The target is a bacterial restriction endonuclease type IV Mrr domain-containing protein.

Target sequence: MLLNNNDRDEIMPILDFKEIAQANLTNGLQDTFEMFARDFFMMLGFEIKDGPDRGQDGGRDLIISEKREGIIGDTEIDWLVSCKHKAHSGSAVQSNDEIDIKGRVETFGAQGFIGFYSTIISSPLGRNLEGLKRHFDVKVFDREIIEKMILENPKGKTIAKRYFPVSFSK

Starting minibinder sequence: QEFGFDSEEAEELEEIFEELVEIYEETGDEDAAFDLLFERFENGEIKSPEDYNILHMLLQRYIASQ

Predicted starting complex, target first:
Amino acid sequence: MLLNNNDRDEIMPILDFKEIAQANLTNGLQDTFEMFARDFFMMLGFEIKDGPDRGQDGGRDLIISEKREGIIGDTEIDWLVSCKHKAHSGSAVQSNDEIDIKGRVETFGAQGFIGFYSTIISSPLGRNLEGLKRHFDVKVFDREIIEKMILENPKGKTIAKRYFPVSFSK
Amino acid sequence: QEFGFDSEEAEELEEIFEELVEIYEETGDEDAAFDLLFERFENGEIKSPEDYNILHMLLQRYIASQ
Repeated sequence: MLLNNNDRDEIMPILDFKEIAQANLTNGLQDTFEMFARDFFMMLGFEIKDGPDRGQDGGRDLIISEKREGIIGDTEIDWLVSCKHKAHSGSAVQSNDEIDIKGRVETFGAQGFIGFYSTIISSPLGRNLEGLKRHFDVKVFDREIIEKMILENPKGKTIAKRYFPVSFSK
Repeated sequence: QEFGFDSEEAEELEEIFEELVEIYEETGDEDAAFDLLFERFENGEIKSPEDYNILHMLLQRYIASQ
């Protein structure tokens, strides 16, 4: 018989986002955080419409989509995902880290904006994002939310092993 | 300067990378390749998180090029 009847008594490690390397043009480590975002949203069931380039540009916005079922038919909902990987400094994502969110959402024809951040957001950015909700959907995935969703999802073990090998080995 | 230490580690990392590529080519399954990468880290064949990250990125680039 198994060790216990709940099968979930295993404690998942706390994920250290510093394990995901920062983009650096000189060392060839590219936007691993953007690849992490791509895999994270695929884990949640999104389709990736425009993913990270695996080149030198340090990253770009992702476009992801989902279908929403409706009475008249399905509607495709596209999200512009902006990734900011500030875990190494520990700094909150600031308003000046997110330039022209509305213009970018409109340029890509998306119906919403997702901030995908390895830290928390600053109060000014939070206020700006709240204001943008009058124009389109806005969601923030900060470190705590991302970690929780990985640890709670049945498919999250694959993500944790791949991107957090030190944390997962504990 | 990284005489000796880097040469031996580089050879070991190259051998591991060849294993990752081989399993990906045989299976077509990137999860199998990344699982093997983790196993080599967990069992100590990959000595540092930095080396893990290098192999991780090289594997991603290889897969993307296919």

The structures and binding effects described here may be plausible, but all were computed and none was measured.

## Design 1: Q1S

The first parent, meaning the best design so far, was the starting minibinder. Q1S changed its N-terminal loop residue, which had no lasting contact with the target. The mutation was predicted to be harmless. Serine made no stable contact either, and the parent was kept.

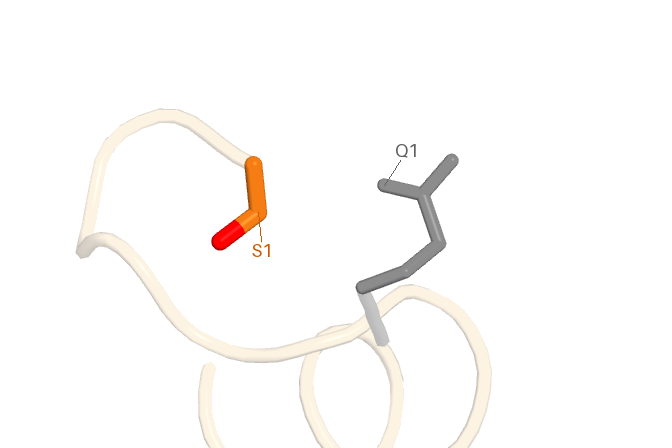
Q1S, with the old binder overlaid on the new pose and no target residue close enough to draw; close-ups show old side chains in gray, new ones in orange and target residues in blue. Here and below, any dashes link polar atoms that lie close in one sampled model; some don't hold up in repeat predictions, and the text doesn't count them.

## Design 2: D35K and F41V

Both mutations lay in the binder's second helix, where D35 formed a salt bridge with target K161 and F41 rested against target P165 and V166. Predicted affinity fell sharply, and the design could not be placed reliably on the target. A lysine facing K161 could turn attraction into repulsion, while valine offers less nonpolar surface than phenylalanine. Either or both might have been responsible.

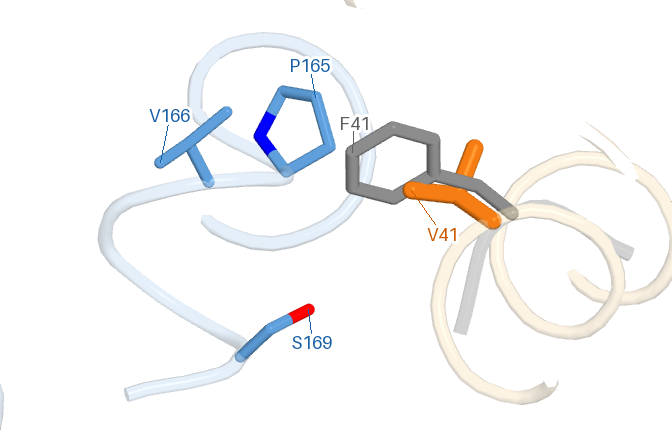
F41V overlaid on the parent's pose, near target P165, V166 and S169.

## Design 3: F41T and Y52Q

Here the binder's F41 was replaced together with Y52 of the third helix, which hydrogen-bonded to the backbone of target K161 and R162. Both rings lay against target P165. The result was a large predicted loss, with no dependable binding pose. Aromatic rings pack well against proline, so two smaller, polar replacements probably left P165 poorly covered.

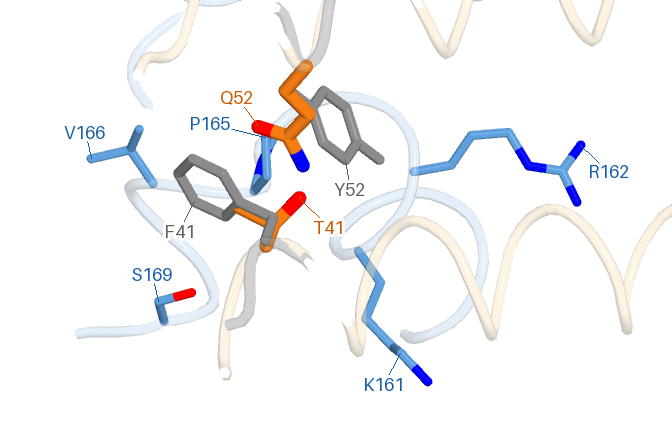
Y52Q and F41T overlaid on the parent's pose, near target K161, R162, P165 and V166.

## Design 4: E42D

E42, in the binder's second helix, had no persistent partner on the target. Shortening it to aspartate left predicted affinity about the same. D42 grazed target S169, and binder F38 now also touched that serine, but these peripheral contacts apparently added little. The parent stayed.

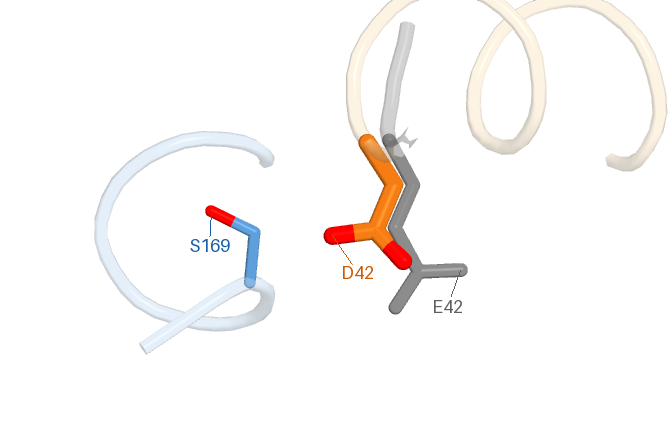
E42D beside target S169.

## Design 5: F38D

The ring of F38, also in the binder's second helix, packed against target K161, P165 and F168. With aspartate there, the modelled interface deteriorated severely, and the binder's placement became uncertain. A nearby lysine might seem to invite an acid, but a short, charged side chain probably cannot replace a ring lying on mostly nonpolar surface.

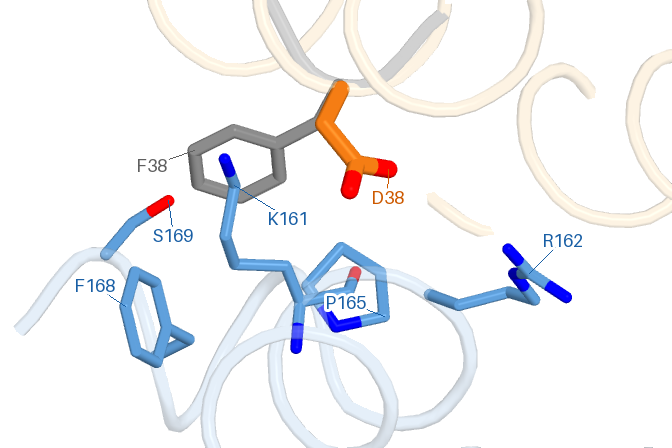
F38D overlaid on the parent's pose, near target K161, P165 and F168.

## Design 6: F38L

Leucine was next to replace the binder's F38 against target K161, P165 and F168. Predicted affinity was lower. L38 still reached the same residues, and binder E42 gained packing and a hydrogen bond with target S169. The list of partners thus did not explain the loss; leucine may simply fill the site less well than a broad, flat ring.

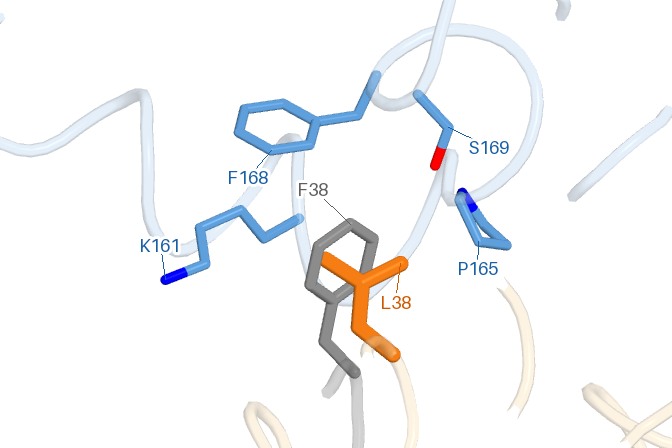
F38L among target K161, P165, F168 and S169.

## Design 7: Q60R

Q60, in the binder's third helix, lay against target M35. Arginine brought no appreciable predicted gain or loss. R60 kept the M35 contact and added a salt bridge to target D39 and a hydrogen bond to target Y163, but it also came close to the positive charge of target R162. Repulsion may have offset the new attractions, and the mutation was not carried forward.

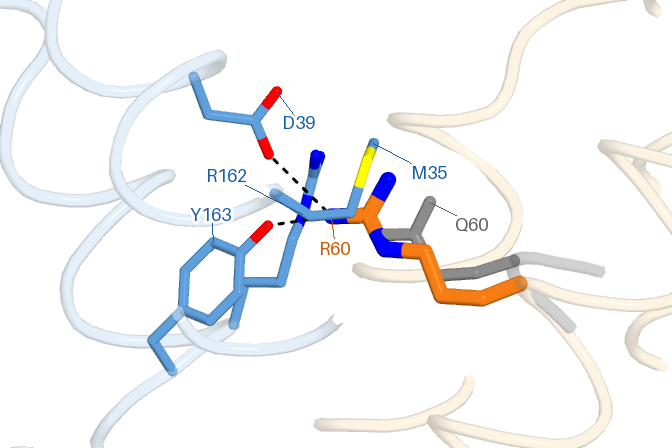
Q60R with target M35, D39, R162 and Y163.

## Design 8: F38R

This design put arginine in place of the binder's F38, the ring contacting target K161, P165 and F168. The mutation was predicted to be very harmful. R38 hydrogen-bonded to the backbone of K161 and F168 and packed on K161 and P165, but no longer on F168. Those bonds probably could not repay the loss of aromatic packing and the cost of a positive charge beside a lysine.

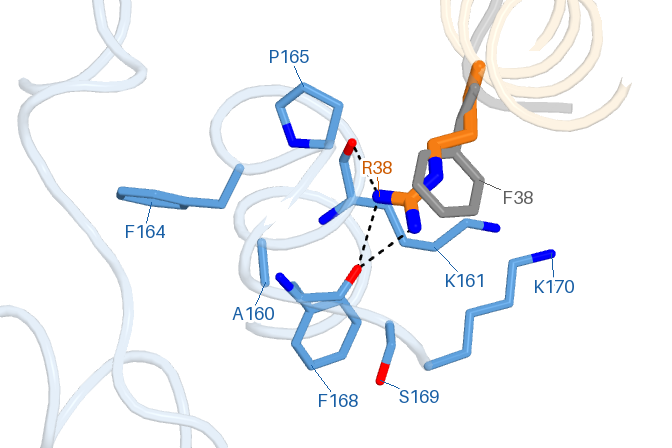
F38R with nearby target residues, including K161, P165 and F168.

## Design 9: F38I

F38I exchanged the same binder ring, on target K161, P165 and F168, for a side chain branched close to the backbone. Predicted affinity decreased greatly. I38 touched target K161 and R162 but neither P165 nor F168, and binder Y52 lost its hydrogen bond to the K161 backbone. Since its isomer leucine had fared less badly, shape and reach appeared to matter as well as hydrophobicity.

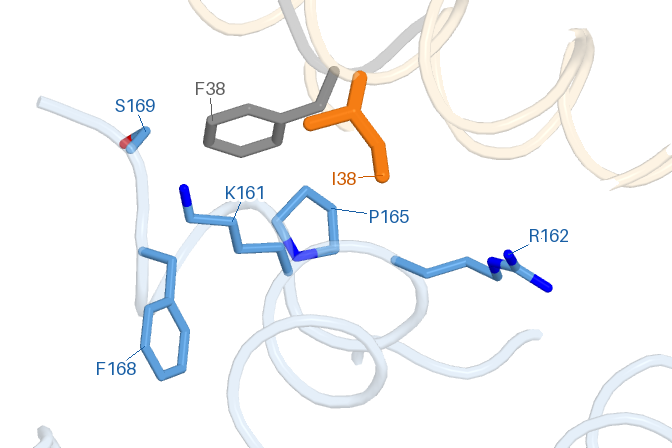
F38I near target K161, R162, P165 and F168.

## Design 10: F41Y

F41Y added a hydroxyl to the binder ring that covered target P165 and V166. Predicted affinity hardly moved. Y41 held on to P165 but not V166, while binder E30 gained a salt bridge with target R38. Keeping a ring against the proline may have been enough to preserve the interface. The parent was retained.

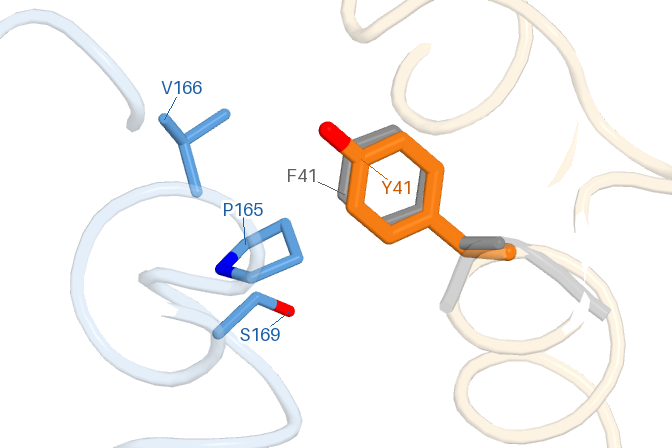
F41Y near target P165, V166 and S169.

## Design 11: F41T and Y52R

The binder's F41 and Y52 both leaned on target P165, with F41 also touching V166 and Y52 bonding to the backbone of K161 and R162. Replacing them with threonine and arginine made predicted affinity far lower, and no trustworthy pose emerged. Both rings were gone, as in design 3, and R52 would bring positive charge toward two basic target residues. The mutations' separate effects remained unknown.

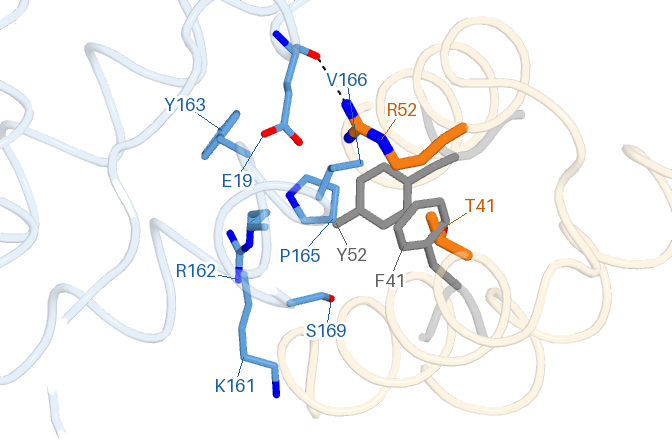
Y52R and F41T with nearby target residues, including K161, R162, P165 and V166.

## Design 12: D31W and Y52L

D31, in the binder's second helix, formed a salt bridge with target R162, while Y52 bonded to the K161 and R162 backbone and packed on P165. The paired mutations produced a large predicted loss.

The binder shifted, with W31 lying on target T158 and R162, and L52 keeping only the P165 contact. Binder F38 picked up target S169, but F41 left P165, H56 left R162, and N53 lost its hydrogen bond to the backbone of target E19. The missing polar anchors, the bulk of tryptophan or both could have displaced the binder.

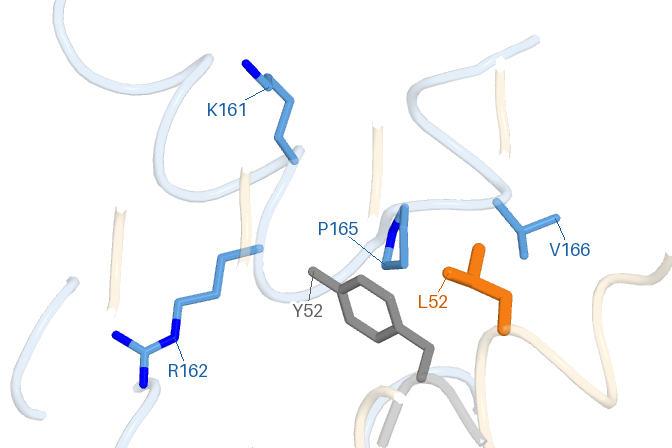
Y52L near target K161, R162, P165 and V166.

## Design 13: P49L

P49, early in the binder's third helix, touched only target V166. With leucine in its place, the modelled interface improved. L49 retained V166 and also packed against target E19 and P165, suggesting that the longer side chain covered surface that proline could not reach. This design became the parent.

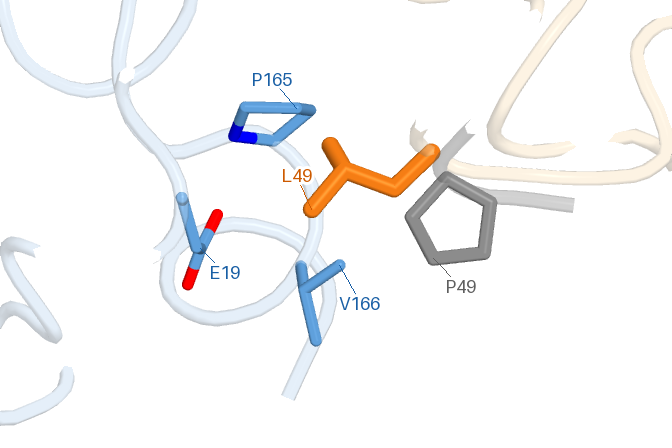
P49L with target E19, P165 and V166.

## Design 14: G4N and F38Y

G4 sat in a binder loop without a regular target contact, whereas F38 packed on target K161, P165 and F168. Together the mutations were predicted to be harmless. N4 found no stable partner. Y38 kept the ring's contacts and added packing and a backbone hydrogen bond with target S169. This tolerance fitted a preference for an aromatic ring at position 38, but with no clear predicted gain, neither mutation was kept.

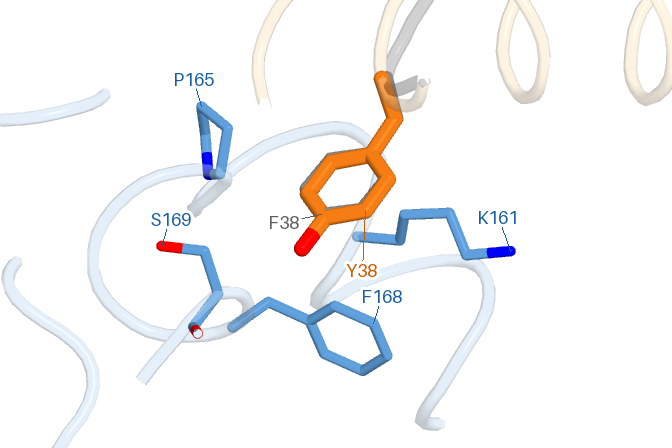
F38Y with target K161, P165, F168 and S169.

## Design 15: E2S

The binder's loop residue E2 did not consistently touch the target. With serine there, predicted affinity was essentially level with the parent's. S2 also lacked a partner. Binder Y52 lost its hydrogen bond to the backbone of target K161, with no evident cause or penalty, and the parent stood.

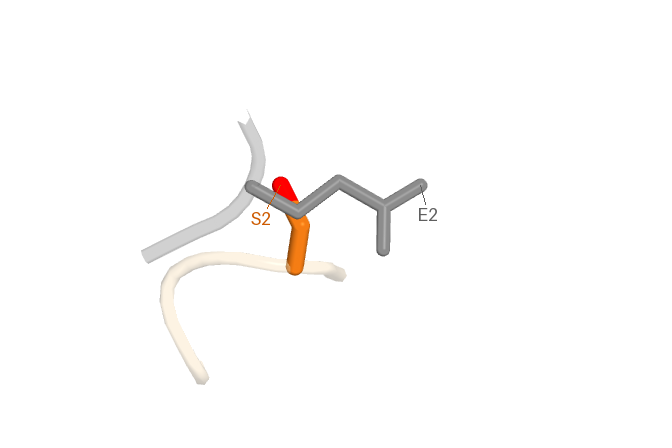
E2S, with no target residue close enough to draw.

## Design 16: H56L and M57A

These mutations changed neighbors in the binder's third helix: H56 packed on target R162 and Y163, and M57 on target L29 and Q30. Predicted affinity increased, and both were carried forward.

L56 kept the histidine's partners, A57 only brushed target L29 and T32, and binder E30 lost its salt bridge with R162. Leucine may better suit the tyrosine ring and the arginine's hydrocarbon stem, or alanine may have relieved crowding. Neither mutation was tried alone, so the credit belonged to the pair.

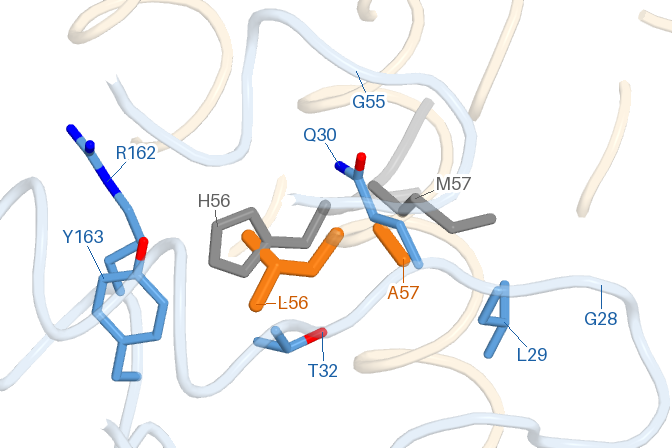
H56L and M57A with nearby target residues, including L29, Q30, T32, R162 and Y163.

## Design 17: D35E

D35E lengthened the binder acid that formed a salt bridge with target K161. The modelled interface neither improved nor deteriorated noticeably. E35 preserved the bridge and packed against the lysine, and binder Y52 gained packing on target R162. The flexible lysine could apparently pair with either acid. The parent was unchanged.

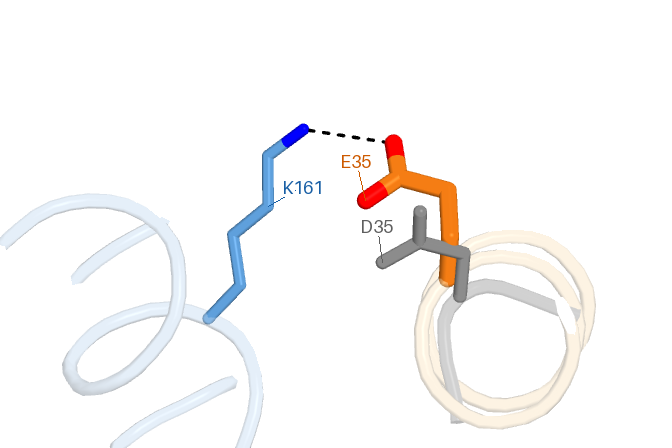
D35E facing target K161.

## Design 18: F38M

Methionine took the place of the binder's F38 against target K161, P165 and F168. The outcome was a predicted loss. M38 touched only K161, and binder Y52 lost its hydrogen bond to that residue's backbone. Although nonpolar, a slender, flexible chain seemed unable to span the site as a ring did.

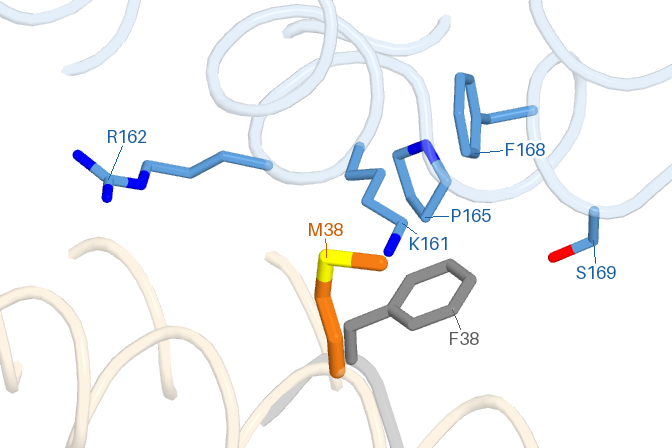
F38M near target K161, R162, P165 and F168.

## Design 19: E2N

E2N changed the binder's second residue, which had no enduring contact with the target. Predicted affinity was little changed. N2 made no steady contact either, consistent with an N-terminus that contributes little to the interface, and the mutation was dropped.

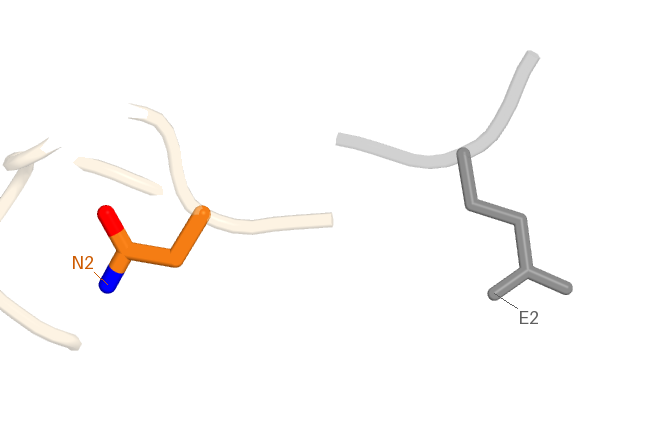
E2N, with the old binder overlaid on the new pose and no target residue close enough to draw.

## What the predictions favor

Design 16, carrying P49L, H56L and M57A, was the best overall. Its interface was modelled with confidence, and its predicted affinity was far higher than the starting minibinder's.

Final sequence: QEFGFDSEEAEELEEIFEELVEIYEETGDEDAAFDLLFERFENGEIKSLEDYNILLALLQRYIASQ

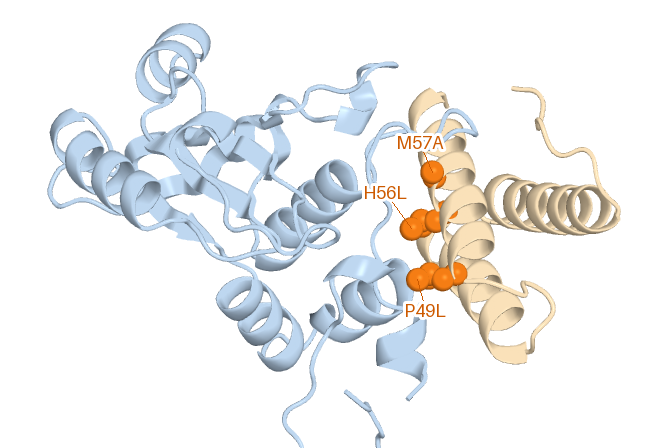
The final complex, with the target in pale blue, the binder in pale orange and side chains that differ from the start as orange spheres.

The predictions favor a binder that surrounds target P165 with aromatic rings. Binder position 38 was the best tested: phenylalanine or tyrosine suited it, aliphatic replacements were predicted to be harmful, and charged ones very harmful. Position 41 also accepted either ring, and Y52 combined proline packing with hydrogen bonds to the target backbone, although the losses at both positions came only from paired mutations.

Around these rings, the models favor leucine at binder position 49, reaching target E19, P165 and V166, and leucine at 56, against target R162 and Y163, together with alanine at 57. Acids at binder positions 31 and 35 complement target R162 and K161, with either aspartate or glutamate serving at 35. Binder F34 on R162, N53 on E19 and A21, and Q60 on M35 and Y163 completed the modelled interface.

The predictions argue against giving up the rings or bringing positive charge toward target K161 and R162. Changes to the binder's N-terminus and extra polar contacts at the rim offered no clear predicted gain.